# Designing a minibinder against ribosomal protein L35AE/L33A

The target is ribosomal protein L35AE/L33A from Mucilaginibacter sp. E4BP6, or possibly one domain of it. Its site spans several strands and nearby loops, mixing charged side chains with aromatic and aliphatic ones. The binder is helical and has 87 residues.

Target sequence: MTVSLIISIPDKMLVYYTVNCFGNKRETKIYLPTAIISYEYRQVRKYIKGMRLKIYGRNGDSVTLREDMDGYRQGELDQIVAFIAELKP

Starting binder: SSGLVLKVLGGISPERVISAAKKLVGKEPSKLSKDELLNGLVYVLMKELKGEFEDDDAAEKAIKENEPEDEKHVDKVIERVKKLSGN

Modelled complex:
């Protein structure tokens, strides 16, 4: 379950916190200028569908942000994609 | 991986599956099909397994491999729906 997503503009970092059903916390940090992204519509089942933004860090870590499942609207995901694109050298 | 899905599945109440399916499908619980309830269960599993697998594709695969147990869980949900309908 997602706890928080933070984008640090000065550090050019995405920080993603999750807490699983057992209470264990996981922190994922991705340096955005070197990240690889995939932004596509996905339909898992008839009623489980929406945009999926996958962000892959150079270190092999990744984060997936899901439109309806994680509470993001497509416009918000579009803005994150645009921001990451602006950080590319 | 299938062991983690089974463990998480055991902690998911029928009421939570019903609530998710109702939200996703937009039908009263008594009108939800088995497949629509399975959508509700898969939704809950994917939320609870967030961050436990390399990515969503890995989580989906693990959930699919656990299908017999997922379907047994849905059978329990169906019985709960019958009780909620006054049967």
């Amino acid at each position: 379950m997602t706890v928080s997503l933070i984008i640090s503009i000065p550090d050019k970092m995405l920080v993603y916190y999750t807490v699983n059903c057992f209470g264990n916390k996981r922190e994922t940090k991705i340096y955005l200028p070197t990240a690889i992204i995939s932004y596509e519509y996905r339909q898992v089942r008839k009623y489980i569908k929406g945009m999926r933004l996958k962000i892959y860090g150079r270190n092999g870590d990744s984060v997936t942000l899901r439109e309806d499942m994680d509470g993001y609207r497509q416009g918000e995901l579009d803005q994150i994609v645009a921001f990451i694109a602006e950080l590319k050298p | 991986s299938s062991g983690l899905v089974l463990k998480v599945l055991g902690g998911i109440s029928p009421e939570r599956v019903i609530s998710a399916a109702k939200k996703l499908v937009g039908k009263e619980p008594s009108k939800l099909s088995k497949d629509e309830l399975l959508n509700g269960l898969v939704y809950v599993l994917m939320k609870e397994l967030k961050g436990e697998f390399e990515d969503d594709d890995a989580a989906e695969k693990a959930i699919k491999e656990n299908e017999p147990e997922d379907e047994k869980h849905v059978d329990k949900v169906i019985e709960r729906v019958k009780k909620l309908s006054g049967n």

Every structure and outcome here reflects a model's prediction of the interface, not a lab measurement. Swaps are always in the binder, and each trial is built on and compared with the best design so far.

## The third helix, the following loop and the fourth helix

Trial 1. The E52M + F53P + E54P variant is predicted to bind far more weakly than the starting design. Glu52 originally hydrogen-bonds to target Asn20, while the other two loop residues only graze the target. The variant has no reliable placement, perhaps because consecutive prolines distort the loop.

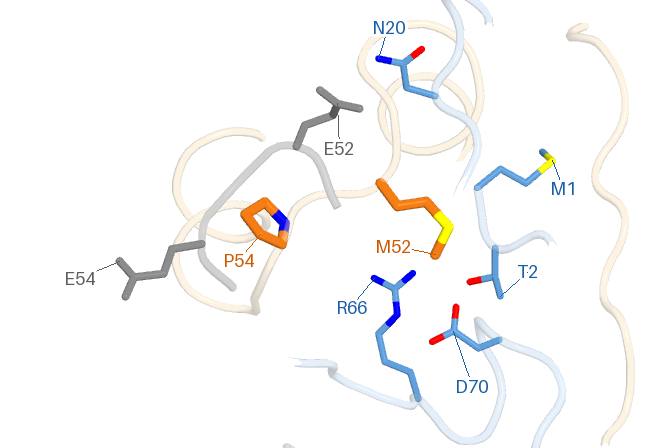
E52M and E54P laid onto the earlier pose near target Asn20 and Arg66, with old side chains gray, new ones orange and target residues blue. These views use one predicted model apiece and draw its polar contacts as dashes; only those that persist from model to model count as bonds in the text.

Trial 2. Were the binder to take on K47H + G51S + E60R, the predicted result would be a large loss of binding. Originally, Lys47 contacts target Met69, the Gly51 backbone hydrogen-bonds to target Arg26, and Glu60 pairs with target Arg42. Arginine at 60 could repel that partner, but no dependable pose emerges to check this.

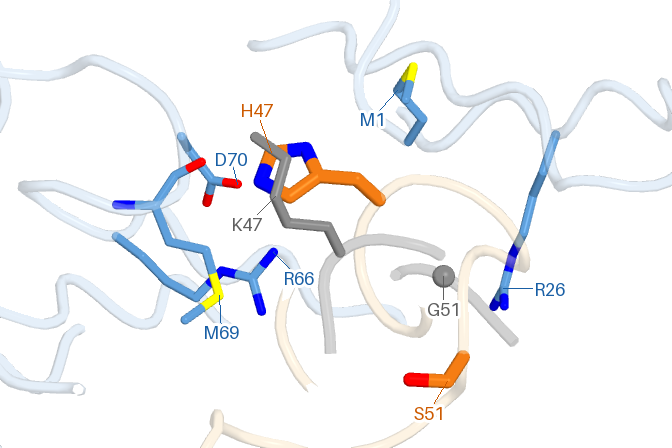
K47H and G51S laid onto the earlier pose near target Arg26, Arg66 and Met69.

Trial 3. Introduced into the binder, E36K + Y43K + E60Y gives a severely compromised predicted affinity. The swaps remove side chains that hydrogen-bond to target Tyr47, cover target Ile48 and Met69, and pair with target Arg42, respectively. Again the placement is uncertain, and the causes cannot be separated.

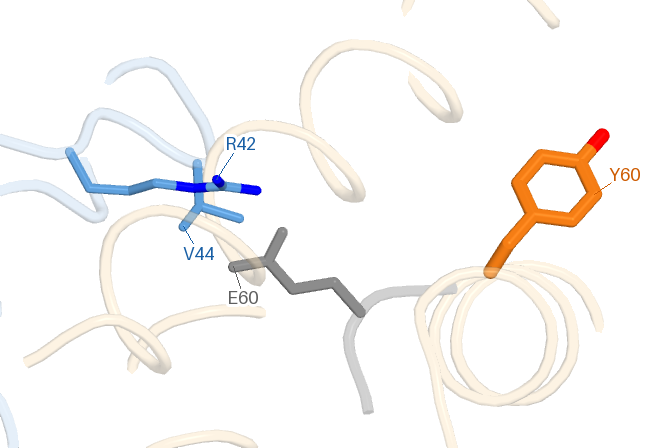
E60Y laid onto the earlier pose near target Arg42 and Val44.

Trial 4. Consider K50R + G51P + E52S, which worsens modelled binding. Arg50 keeps lysine's salt bridge to target Asp70. Pro51 rests against target Asn20 but loses the backbone bond to target Arg26, and Ser52 hardly reaches Asn20. The loop's lost hydrogen bonds may explain the decline.

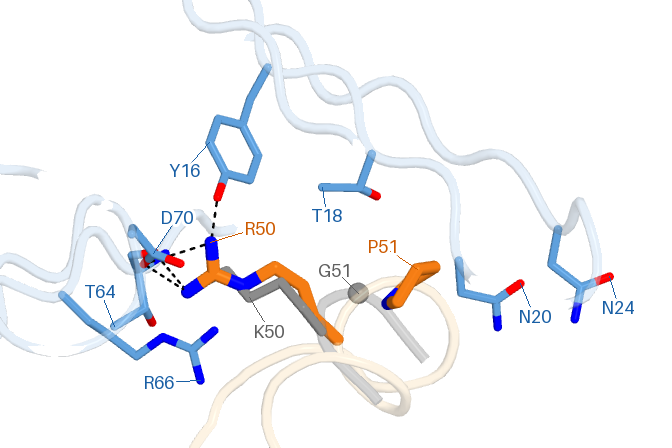
K50R and G51P with target Tyr16, Asn20 and Asp70.

## The helices around target Phe22, Arg45 and Tyr47

Trial 5. G11M + N39D + E79A is expected to strengthen the complex. In the first helix, Met11 reaches target Phe22, where glycine made no lasting contact. In the third, Asp39 keeps asparagine's packing and its hydrogen bond to the backbone of target Tyr47, and adds a salt bridge to target Arg45. Position 79 stays off the interface. Either new contact could account for the gain, and all three swaps carry forward.

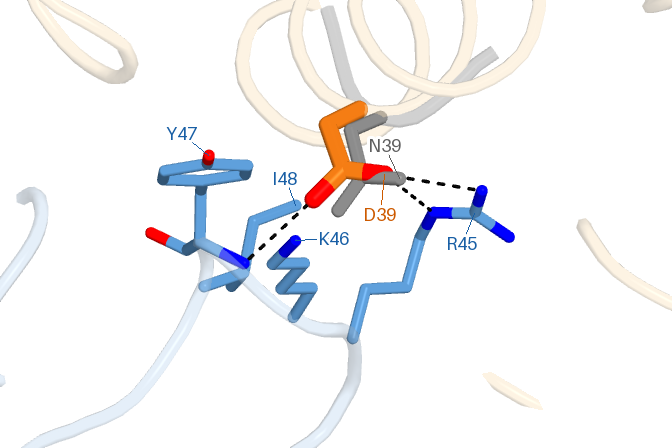
N39D with target Arg45 and Tyr47.

Trial 6. The D39S variant is a weaker predicted binder than the best design so far. Serine hydrogen-bonds to target Arg45 but gives up the salt bridge, the packing and the bond to target Tyr47. It seems too small and too neutral to replace aspartate.

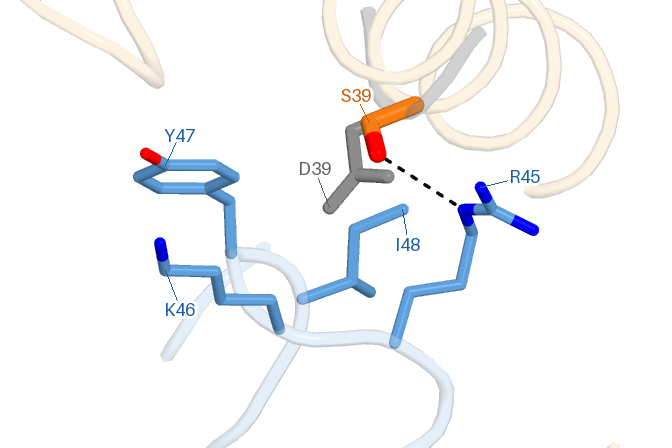
D39S with target Arg45 and Tyr47.

Trial 7. With S33D + D70Q + E71K, the result would be essentially no change in predicted binding. These loop and fourth-helix positions make no persistent target contact before or after, which probably explains their tolerance. The swaps are not kept.

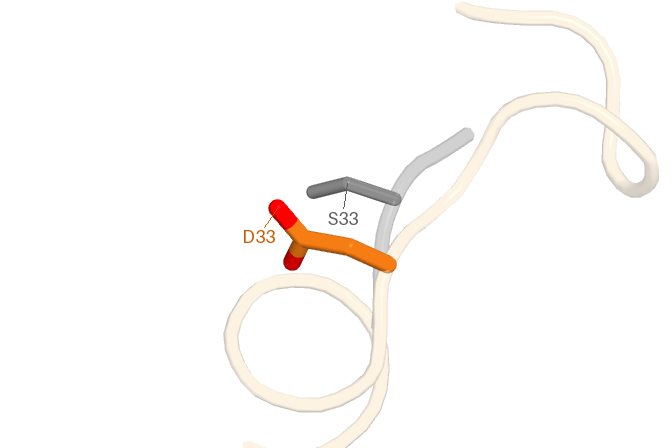
S33D, with no target residue near enough to show.

Trial 8. D39L + K47L + K50R compromises the computed affinity. Leu39 still lies against target Arg45 and Tyr47 but cannot make aspartate's polar bonds. Leu47 adds contact with target Met1, while Arg50 trades a hydrogen bond to the backbone of target Thr64 for one to target Tyr16. The added packing apparently does not repay the lost bonds.

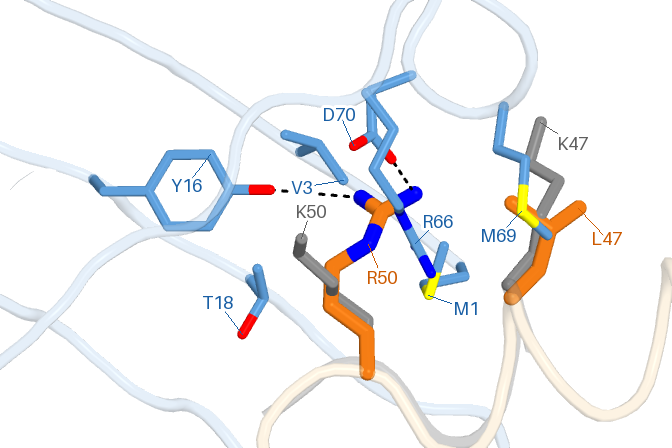
K50R and K47L with target Met1, Tyr16, Met69 and Asp70.

Trial 9. Consider L24F, which worsens predicted binding. In the second helix, leucine only brushes target Tyr47 and Ile48. Phenylalanine settles against Tyr47, but binder Val42 loses contact with target Ile48, suggesting that the ring crowds the neighboring packing.

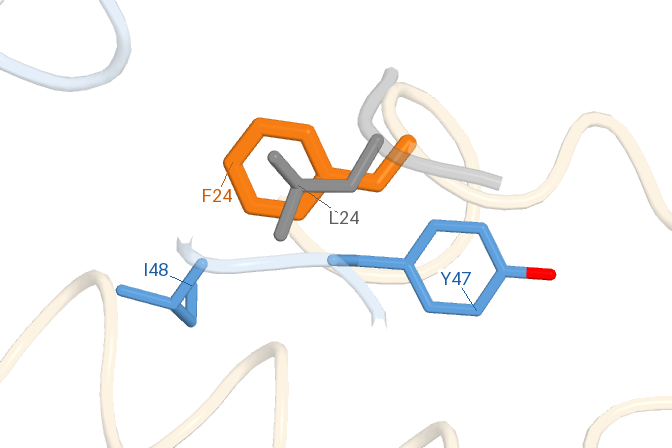
L24F with target Tyr47 and Ile48.

## The loop facing target Asn20 and Arg26

Trial 10. V25P + K50R + E52Q is expected to weaken the complex. Pro25 keeps valine's contact with target Tyr47, though proline may strain the second helix. Arg50 again lacks the bond to target Thr64. Gln52 replaces glutamate's bond to target Asn20 and salt bridge to target Arg26 with hydrogen bonds to target Thr18 and Arg26. No single swap can be blamed.

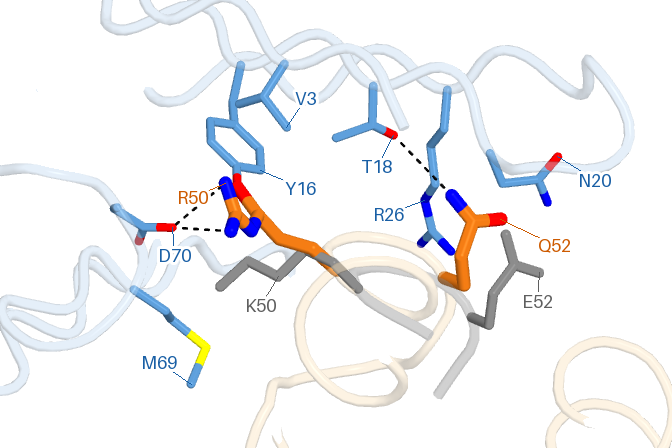
K50R and E52Q with target Tyr16, Thr18, Asn20 and Arg26.

Trial 11. The E52M variant is a stronger predicted binder than the best design so far, and is carried forward. Methionine gives up glutamate's polar bonds to lie against target Asn20 and Phe22. Binder Phe53 gains a backbone hydrogen bond to target Arg26, and binder Met46 reaches target Ile48. Covering the Phe22 ring seems worth more than an exposed salt bridge. This also points to the prolines as the likely trouble in trial 1.

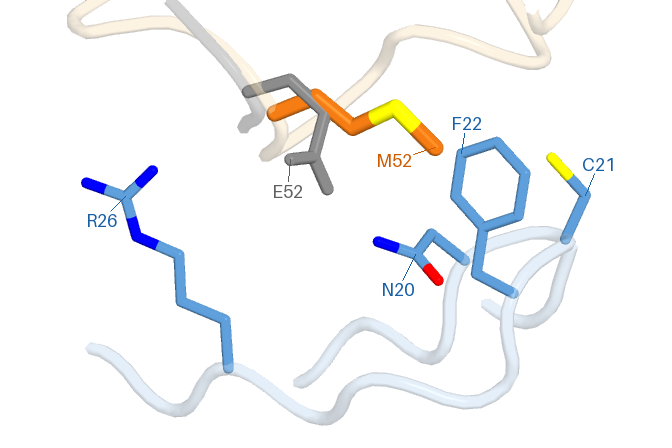
E52M with target Asn20, Phe22 and Arg26.

Trial 12. Were the binder to take on F53E, the result would be a large predicted loss of binding. Position 53 loses its backbone bond to target Arg26, and binder Met46 comes away from target Val44 and Ile48. Since Phe53 bonds through its backbone, its ring may serve to hold the loop in shape.

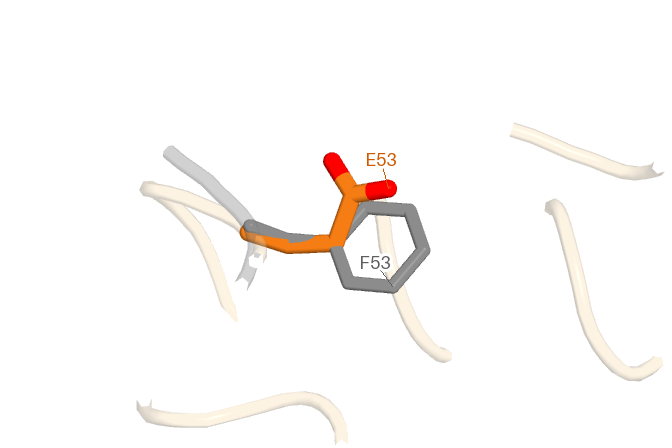
F53E, with no target residue close enough to draw.

## The surface around target Arg66 and Met69

Trial 13. E36D + K50P + D56P sharply compromises predicted affinity. Position 36 stays marginal. Pro50 loses lysine's bonds to target Thr64 and Asp70, and Pro56, in the fourth helix, loses the salt bridge to target Arg66. Removing both charge pairs while constraining the backbone plausibly explains the drop.

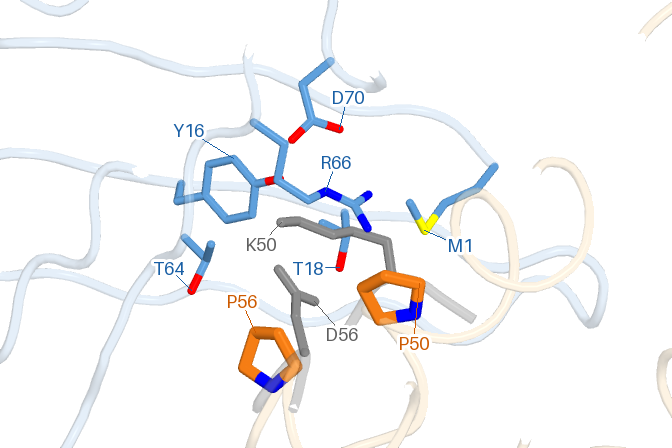
K50P and D56P with target Thr64, Arg66 and Asp70.

Trial 14. Consider K47E, which worsens modelled binding. Lysine's long carbon chain lies against target Met69, whereas the shorter glutamate only skims target Met1 and Arg66. Binder Met46 also loses target Ile48, so the cost may come from looser packing.

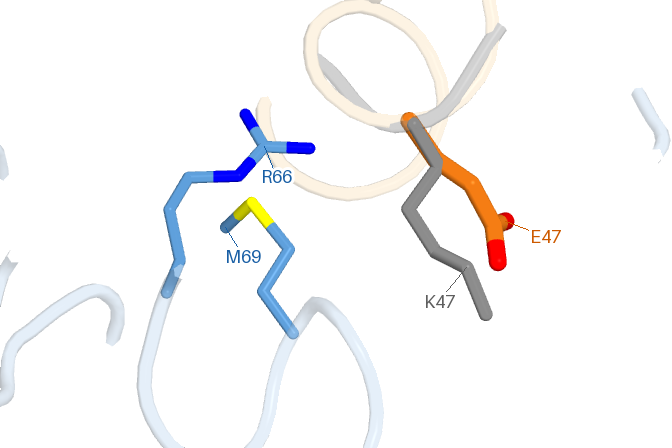
K47E with target Arg66 and Met69.

Trial 15. E48V + M52E + D56W is expected to weaken the complex greatly. Val48 gains contact with target Cys21, but Glu52 abandons target Phe22 for a salt bridge to target Arg26, undoing an earlier gain. Trp56 touches target Arg66 without aspartate's charge pairing, and binder Met46 loses its backbone bond to that arginine, probably deepening the loss.

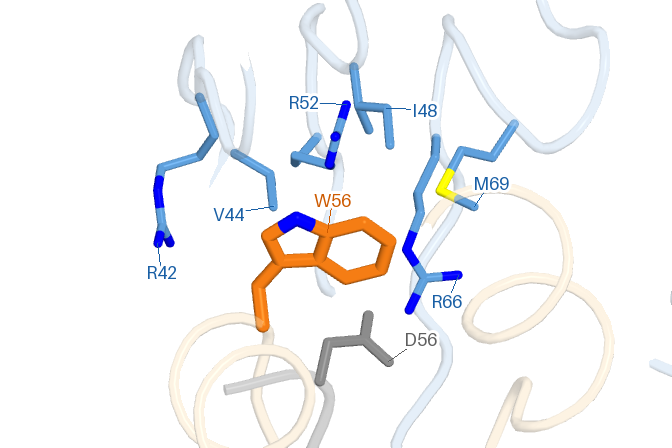
D56W near target Val44, Arg52 and Arg66, with the old binder laid onto the new pose.

Trial 16. The K50E variant is a weaker predicted binder than the best design so far. Lysine pairs with target Asp70 despite sitting near target Arg66. Glutamate reverses this, pairing with Arg66 beside the like-charged Asp70, and loses the bond to the target Thr64 backbone. Lysine appears to fit this mixed-charge spot better.

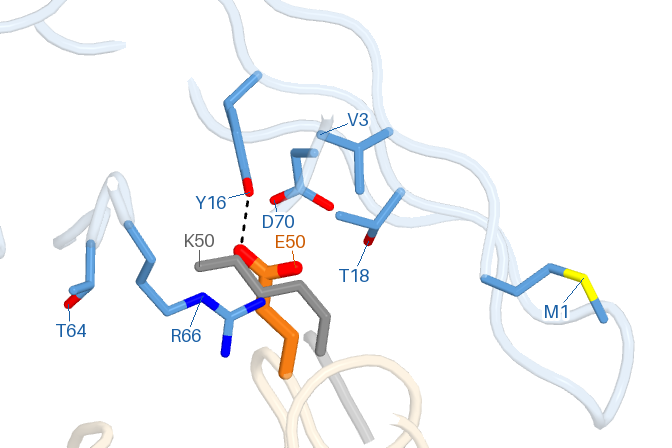
K50E with target Tyr16, Thr64, Arg66 and Asp70.

## The contacts at target Arg42, Ile48 and Arg26

Trial 17. With Y43F + E54S + E60N, the result would be a large loss of predicted binding. Phe43 preserves tyrosine's packing on target Ile48 and Met69, and Ser54 gives up only a glancing contact. Asn60 touches target Val44 but loses salt bridges to target Arg42 and Arg52, making it the likeliest cause, though it is not tried alone.

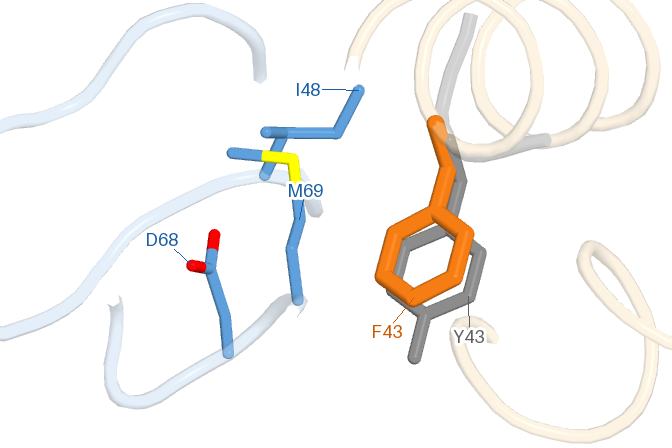
Y43F with target Ile48, Asp68 and Met69.

Trial 18. Introduced into the binder, G51A lowers the computed affinity. Alanine touches target Thr18, Asn20, Asn24 and Lys25, yet the backbone bond to target Arg26 disappears and binder Met52 loses target Asn20. Even a methyl group seems to displace this loop, consistent with the setbacks in variants carrying serine or proline here.

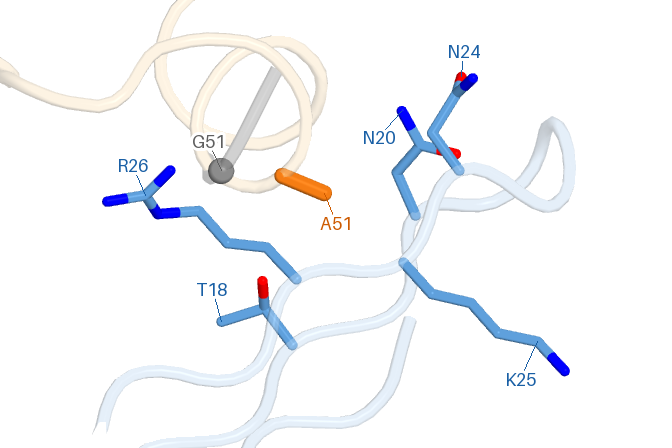
G51A with target Thr18, Asn20, Asn24, Lys25 and Arg26.

## What this target wants

The best design overall comes from trial 11 and carries G11M + N39D + E52M + E79A. It is predicted to bind far better than the start, with a confidently modelled interface.

Final binder: SSGLVLKVLGMISPERVISAAKKLVGKEPSKLSKDELLDGLVYVLMKELKGMFEDDDAAEKAIKENEPEDEKHVDKVIARVKKLSGN

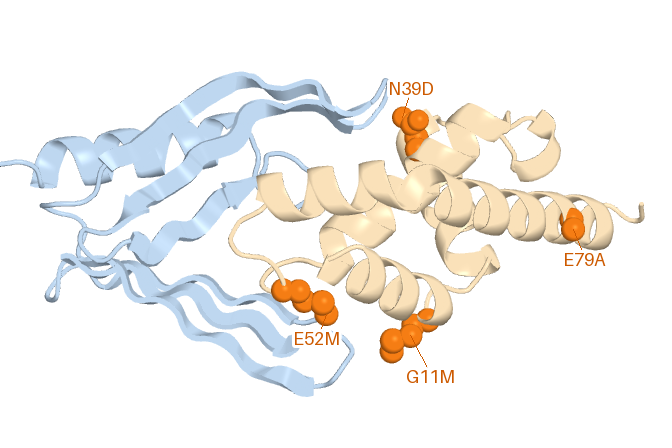
The final complex, with the target pale blue, the binder pale orange and side chains changed from the start as orange spheres.

The predictions favor nonpolar cover for target Phe22, supplied by binder Met52 and Met11, although only Met52 is supported by a single swap. Binder Val42, Tyr43, Met46 and the long chain of Lys47 cover the patch formed by target Val44, Ile48 and Met69.

They also favor acidic side chains facing the target's arginines: binder Asp39 at Arg45, Asp56 at Arg66, and Glu60 at Arg42 and Arg52. Evidence for the last two comes only from combined swaps. Binder Lys50 suits target Asp70 and Thr64, while binder Gly51 and Phe53 keep the loop's backbone bonded to target Arg26.

The predictions argue against removing those charges, adding a side chain at binder position 51, placing an aromatic ring at 24, or putting glutamate at 47, 50 or 53. Every variant with a new proline also fares worse. Extra contacts tend not to help when they displace existing hydrogen bonds or packing.